The starting design is a helical minibinder of 74 residues, modelled lying across the strands of cuticle protein AM1199 from the crab Cancer pagurus.

Target sequence: QFRPSVSRPDYKHIAIVSDNRYDNGDGNFGYDFETEHGINVEATGKPGSKGQSNIGGSYRFILPDGTTAEVRYFADELGYRAESPLIPTPHPLPAHAIEQIRFAESQR

Starting binder: MSEEMKEARRKFADVQKAMVEKMAENPDGTITKEDIRAFFEGNKKPAEVLGLPGAGDAEAATMAEMWEEYRKAS

Folding the sequences together gives this model.
Amino acid sequence: QFRPSVSRPDYKHIAIVSDNRYDNGDGNFGYDFETEHGINVEATGKPGSKGQSNIGGSYRFILPDGTTAEVRYFADELGYRAESPLIPTPHPLPAHAIEQIRFAESQR
Amino acid sequence: MSEEMKEARRKFADVQKAMVEKMAENPDGTITKEDIRAFFEGNKKPAEVLGLPGAGDAEAATMAEMWEEYRKAS
């Protein structure tokens, strides 16, 4: 049923149907959220070699035609990378990320 | 692990949760890409605390682009 569902008298109350999280305190953590409409977010974090948190996750959406779109991403000290059938070309790094890389290379 | 790091992890998750809650409020794709970017602005500082500089901006740009493609399918 696409959109004709009842009025939205209290849809904030209904929007999230699953919210699970954990944090082990040692840099390992994870979470997942799901909405009533089938939007899903999942992620896990792991400790990096310098104490940073490397995060890998995905977003999943149900398109109006009933198919699923998914974006998977990874973030670590080297940057943020994502892939998805909905992203026709690799997303270039933002200008500030490029500046950050250049700055790091010039600095000692 | 510091409390600052634990709070940053919580905030990182909270921003993503707020974004999907907003998307659920507008299942027909009426959210703009500016709305998406605004949610992920809240991840800039948490990403820096977690040692992931630039991840918040990159995530915002990526999700805004994906959302635009979603709206075209509507």

The binder's first and fourth helices supply most of the interface, covering a surface rich in aromatic residues, including target Tyr31, Phe33, Tyr59 and Tyr80. Every structure here is computed, and every verdict on binding comes from a prediction, not a measurement. Each variant is made from, and compared with, the best design so far, called the parent sequence.

## Position 25

Binder Glu25 hydrogen-bonds with target Arg8 and Tyr11. Does serine in its place undermine what the parent sequence does well?

No, predicted binding keeps pace. Ser25 only grazes target His13, which suggests that the glutamate's hydrogen bonds add little. The substitution is not kept.

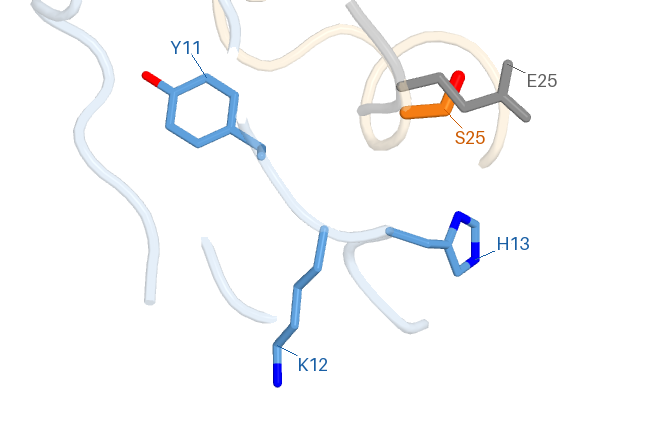
Serine in place of Glu25 near target Tyr11, Lys12 and His13, with the old side chain gray, the new one orange and target residues blue. Only one of the repeated predictions is pictured each time, with dashes for its possible hydrogen bonds; only those that persist from model to model count as bonds in the text.

## Positions 6 and 16

Binder Lys6 scarcely reaches target Asp23, while Gln16 rests against target Tyr31 and Tyr59. How is binding affected by arginine in place of Lys6 and histidine in place of Gln16?

Hardly at all, in the prediction. Arg6 forms a salt bridge with Asp23 and His16 hydrogen-bonds to both tyrosines, but packing lost elsewhere may offset this. The parent sequence stays.

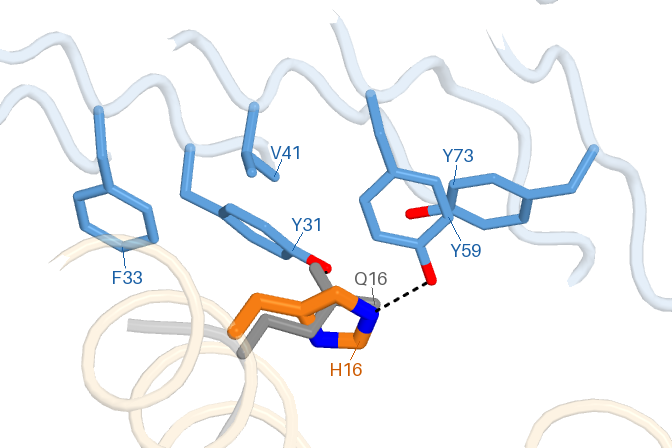
Histidine in place of Gln16, among target Tyr31, Val41 and Tyr59.

## Positions 21 and 59

Binder Glu21 touches target Ile16, and binder Glu59 hydrogen-bonds to target Tyr59 and lies against Tyr80. Would glutamine in place of Glu21 and methionine in place of Glu59 change binding?

Yes, it is predicted to be stronger, and this variant becomes the parent sequence. Gln21 and Met59 keep the packing, though the hydrogen bond goes. Shedding charge beside largely nonpolar side chains may make burial easier, but neither substitution is tested alone.

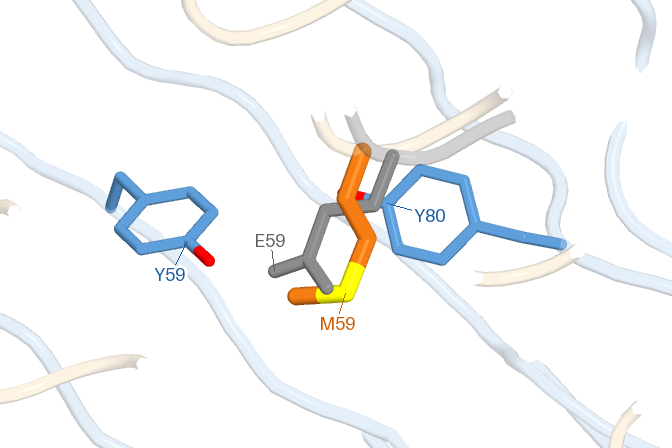
Methionine in place of binder Glu59, beside target Tyr59 and Tyr80.

## Position 17

Binder Lys17 forms a salt bridge with target Asp19 and touches Ile16 and Phe33, but sits near the target's positive Arg21. Could tyrosine in its place weaken the interaction?

Unlikely; computed binding stays similar. Tyr17 still meets Ile16 and Phe33, and relief from repulsion may balance the lost salt bridge. Lysine stays.

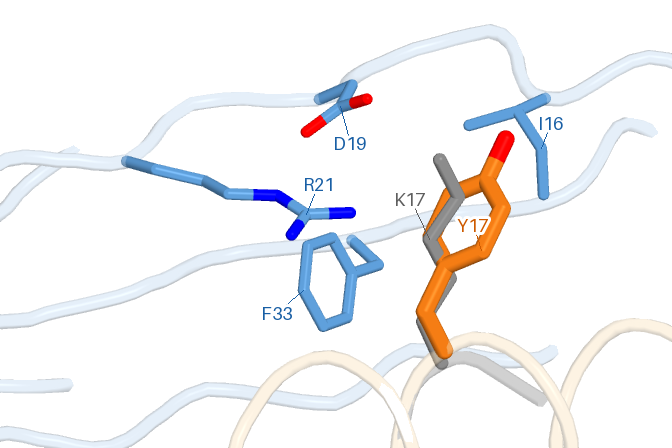
Tyrosine in place of Lys17, with target Ile16, Asp19, Arg21 and Phe33.

## Positions 6, 45, 58 and 62

Binder Lys6 touches target Asp23, Lys45 has no steady partner, Ala58 meets target Tyr80, and Thr62 only skims that ring. Does it help or hurt to put arginine in place of Lys6, glutamate in place of Lys45, glycine in place of Ala58 and histidine in place of Thr62?

It helps predicted binding slightly, and all four carry forward. Arg6 pairs with Asp23, while His62 fits against target Val71, Tyr80 and Ile87 and hydrogen-bonds to Tyr80. Gly58 makes little contact and Glu45 nothing steady. Fuller packing at position 62 may contribute, though the credit cannot be divided.

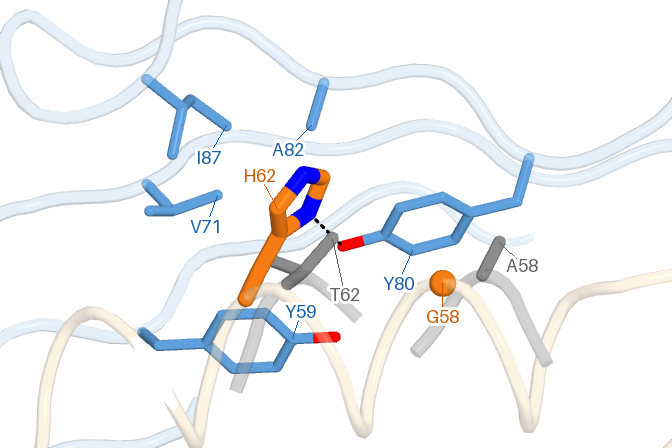
Histidine in place of Thr62 and glycine in place of Ala58, near target Val71, Tyr80 and Ile87.

## Positions 12 and 24

Binder Phe12 lies against target Tyr31 and Ile55, and Ala24 against target Ala15 and Thr35. Do leucine in place of Phe12 and phenylalanine in place of Ala24 damage binding?

They don't; modelled binding is stable. Leu12 keeps only Ile55, while Phe24 reaches target Tyr11, Ile14, His37 and Ile39, so loss and gain may cancel. Neither is kept.

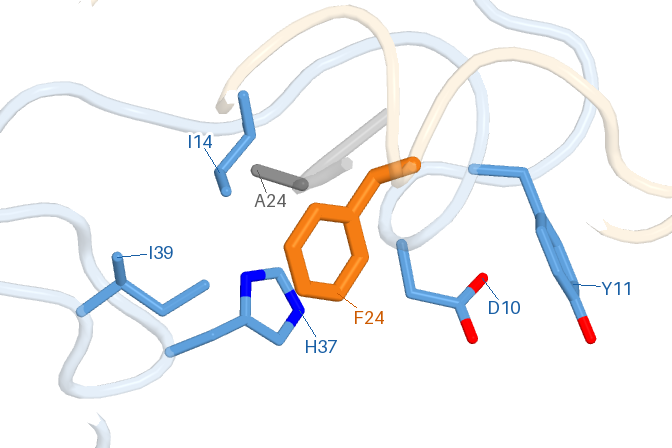
Phenylalanine in place of Ala24 near target Tyr11, Ile14, His37 and Ile39, with the old binder laid onto the new pose.

## Positions 51, 59, 66 and 73

Binder Gly51 brushes target Gln52, Met59 meets target Tyr59, Tyr73 and Tyr80, Met66 covers a patch around target Phe61 and Val71, and Ala73 touches target Pro64. Do lysine in place of Gly51, phenylalanine in place of Met59, asparagine in place of Met66 and arginine in place of Ala73 undermine the interface?

Yes, predicted binding weakens, and the parent sequence stands. The pose shifts: Lys51 meets target Gln52, Phe59 target Tyr59 and Val71, and Arg73 target Leu63 and Leu86. Asn66 touches only target Ile87. Losing methionine's broad nonpolar contact there is one plausible cause.

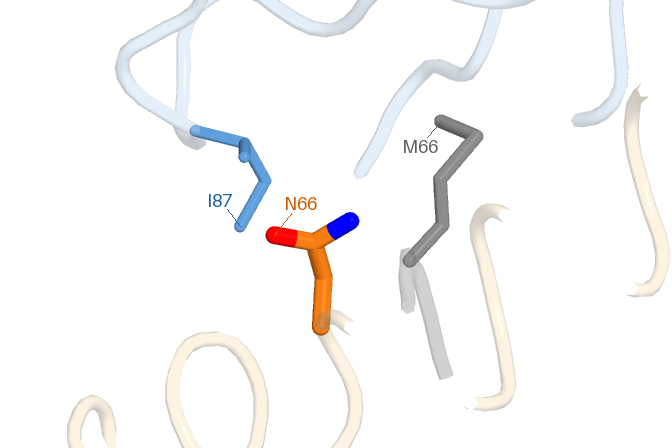
Asparagine in place of Met66 beside target Ile87, with the old binder laid onto the new pose.

## Positions 50 and 53

Binder Leu50 rests on target Ser53, their backbones hydrogen-bonded, and binder Pro53 touches target Glu77. How is binding affected by tryptophan in place of Leu50 and glutamine in place of Pro53?

It is predicted to suffer badly, so both are dropped. Gln53 still meets Glu77, but Trp50 moves onto target Phe29 and Ile55, and the backbone bond disappears. The bulky ring may disrupt that pairing, and losing proline may loosen the loop.

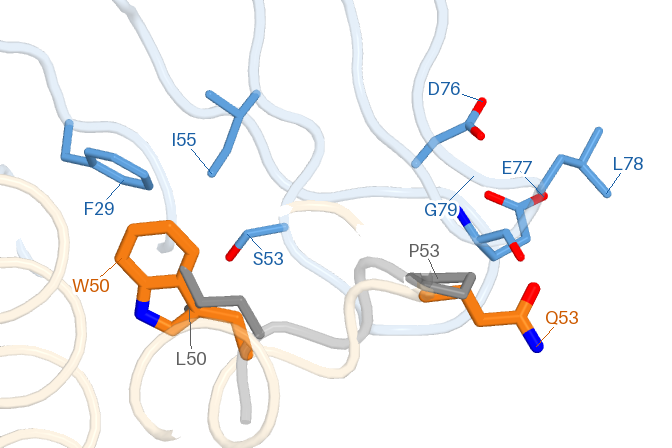
Tryptophan in place of Leu50 and glutamine in place of Pro53, near target Phe29, Ser53, Ile55 and Glu77.

## Positions 12, 52, 53 and 74

Binder Phe12 and Leu52 both touch target Ile55, Pro53 meets target Glu77, and Ser74 grazes target Pro64. Would isoleucine in place of Phe12, histidine in place of Leu52, glutamine in place of Pro53 and leucine in place of Ser74 change binding?

Yes, it is expected to be weaker, and none is kept. His52 adds a hydrogen bond to the backbone of target Ser53 and Leu74 settles on Pro64, but Ile12 makes only faint contact and Gln53 loses Glu77. Those losses may outweigh the gains.

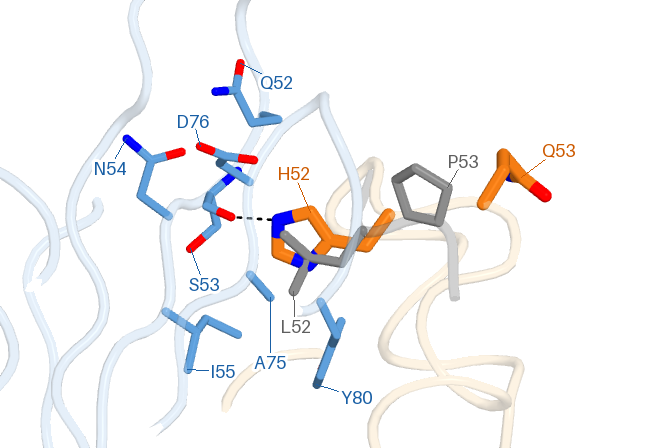
Histidine in place of Leu52 and glutamine in place of Pro53, near target Ser53, Ile55 and Asp76.

## Position 62

Binder His62 hydrogen-bonds to target Tyr80 and sits against it, Val71 and Ile87. Could valine in its place weaken the interaction?

Unlikely; the prediction is about the same. Val62 keeps that packing and adds target Tyr59, suggesting that nonpolar contact can stand in for the hydrogen bond. Histidine stays.

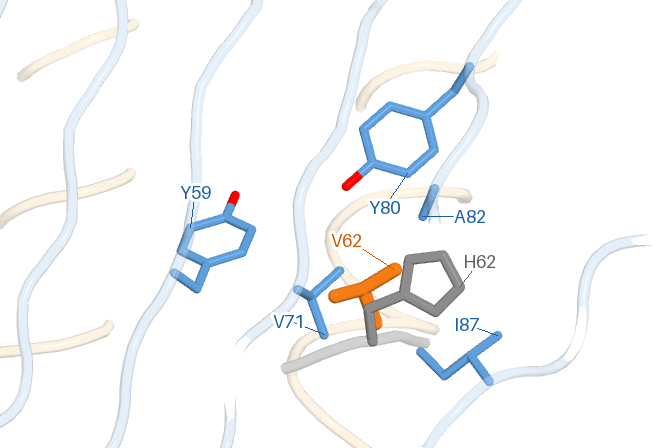
Valine in place of His62, among target Tyr59, Val71, Tyr80 and Ile87.

## Positions 52 and 59

Binder Leu52 nestles against target Ile55, Ala75 and Asp76, and Met59 against target Tyr59, Tyr73 and Tyr80. Do lysine in place of Leu52 and proline in place of Met59 help, hurt or do neither?

They hurt predicted binding and are discarded. Lys52 trades its packing for a hydrogen bond to the backbone of target Glu77, and Pro59 retains only Tyr80. Lost nonpolar contact is a likely cause, and proline may also strain the fourth helix.

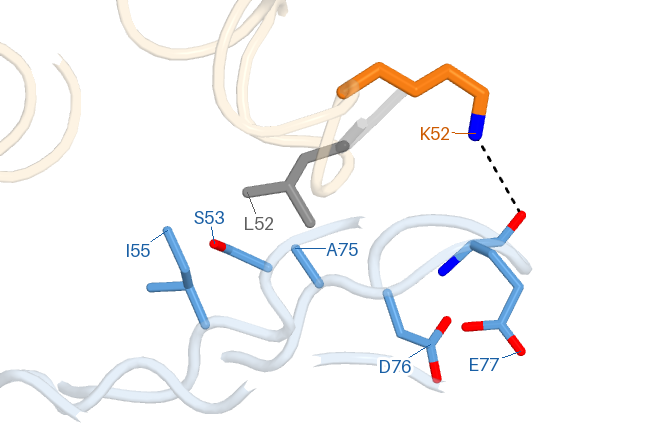
Lysine in place of Leu52, near target Ile55, Ala75, Asp76 and Glu77.

## Position 9

Binder Arg9 forms a salt bridge with target Asp23 and leans on target Phe29. Does glutamine in its place damage binding?

It doesn't; computed binding improves, giving a new parent sequence. Gln9 keeps Phe29 without the salt bridge, and binder Gln16 gains a hydrogen bond to target Tyr73. With Arg6 already at Asp23, a second arginine may be redundant, though the contacts do not fully explain the gain.

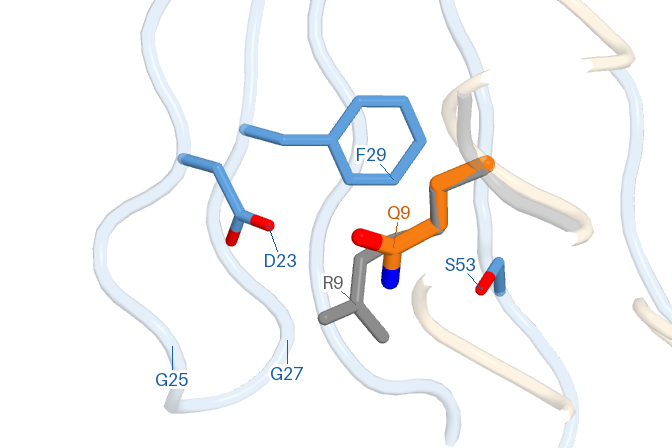
Glutamine in place of Arg9, near target Asp23 and Phe29.

## Positions 6, 16, 27 and 55

Binder Arg6 pairs with target Asp23, Gln16 hydrogen-bonds to target Tyr31 and Tyr73, and Pro27 and Ala55 hardly reach the target. Do asparagine in place of Arg6, methionine in place of Gln16, asparagine in place of Pro27 and tyrosine in place of Ala55 undermine the interface?

Yes, predicted binding is far weaker, and the parent sequence stays. Tyr55 meets target Ala75 and Tyr80, but the other new side chains make only glancing contact. Losing the salt bridge and hydrogen bonds together may explain the fall.

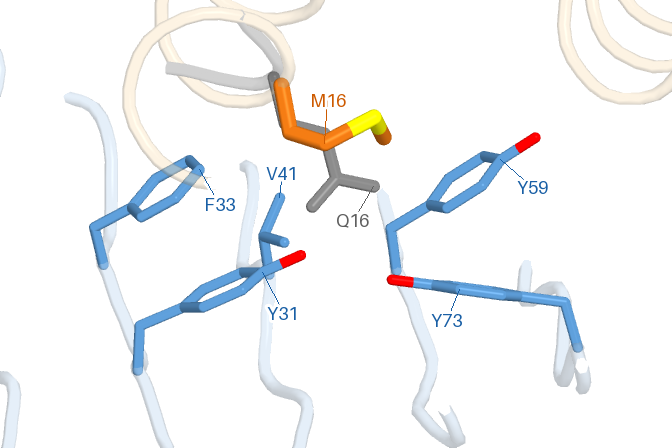
Methionine in place of Gln16, among target Tyr31, Phe33 and Tyr73.

## Position 73

Binder Ala73 touches target Pro64. How is binding affected by serine in its place?

It isn't, really, in the model. Ser73 keeps Pro64 and adds target Asp65, so either small side chain seems to fit. Alanine stays.

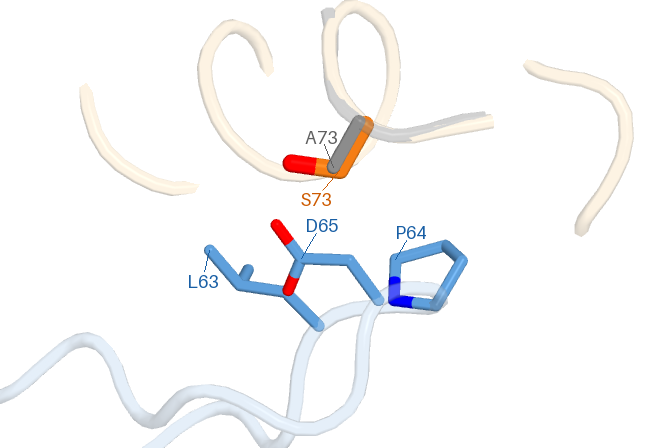
Serine in place of Ala73, beside target Leu63, Pro64 and Asp65.

## Position 10

Binder Arg10 only brushes target Arg21 and Asp23. Would glutamate in its place change binding?

No, predicted binding is essentially the same, and arginine stays. Glu10 forms a salt bridge with Arg21 but sits near the negative Asp23, which loses its bridge to binder Arg6. These effects may cancel.

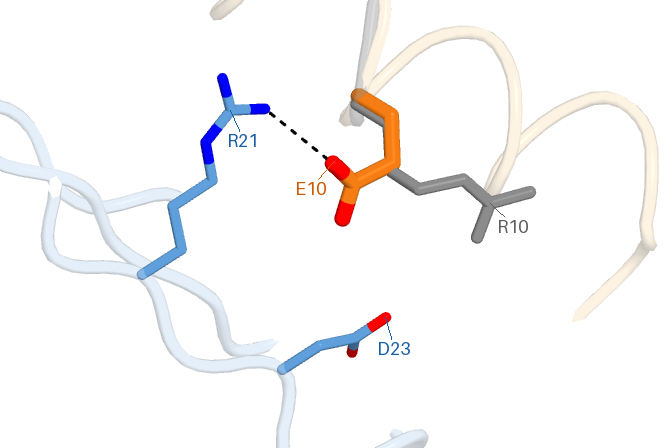
Glutamate in place of Arg10, near target Arg21 and Asp23.

## What the predictions favor

The best design overall is the variant that introduces Gln9: MSEEMREAQRKFADVQKAMVQKMAENPDGTITKEDIRAFFEGNKEPAEVLGLPGAGDGMAAHMAEMWEEYRKAS

It carries Arg6, Gln9, Gln21, Glu45, Gly58, Met59 and His62. Its predicted binding is far better than the starting design's, with moderate confidence in the modelled interface.

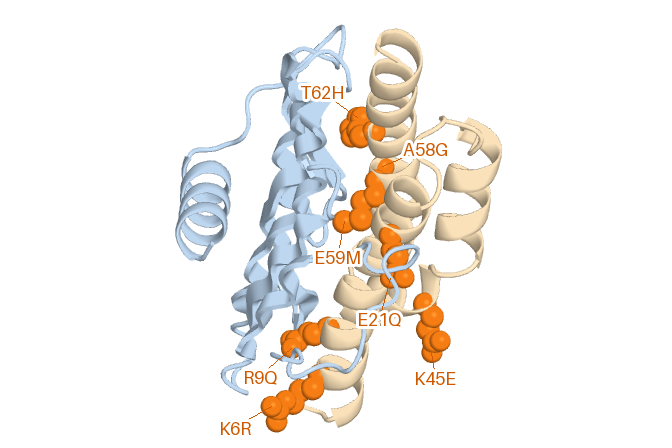
The final complex, with the target pale blue, the binder pale orange and side chains that differ from the start as orange spheres.

On the binder's first helix, the predictions favor a hydrogen-bonding side chain at 16 among the target's tyrosines, phenylalanine or leucine at 12 against target Ile55, and glutamine over arginine at 9 when Arg6 serves target Asp23. On the fourth helix, they favor methionines at 59 and 66 over the target's aromatic surface, with histidine or valine at 62. Between these helices, they favor keeping Leu50 with its backbone hydrogen bond, Leu52 and Pro53.

The warnings all come from combined substitutions, so individual blame is uncertain. They point away from great bulk at binder position 50, charge at 52, glutamine at 53, proline at 59, a short polar residue at 66 and a nonpolar one at 16.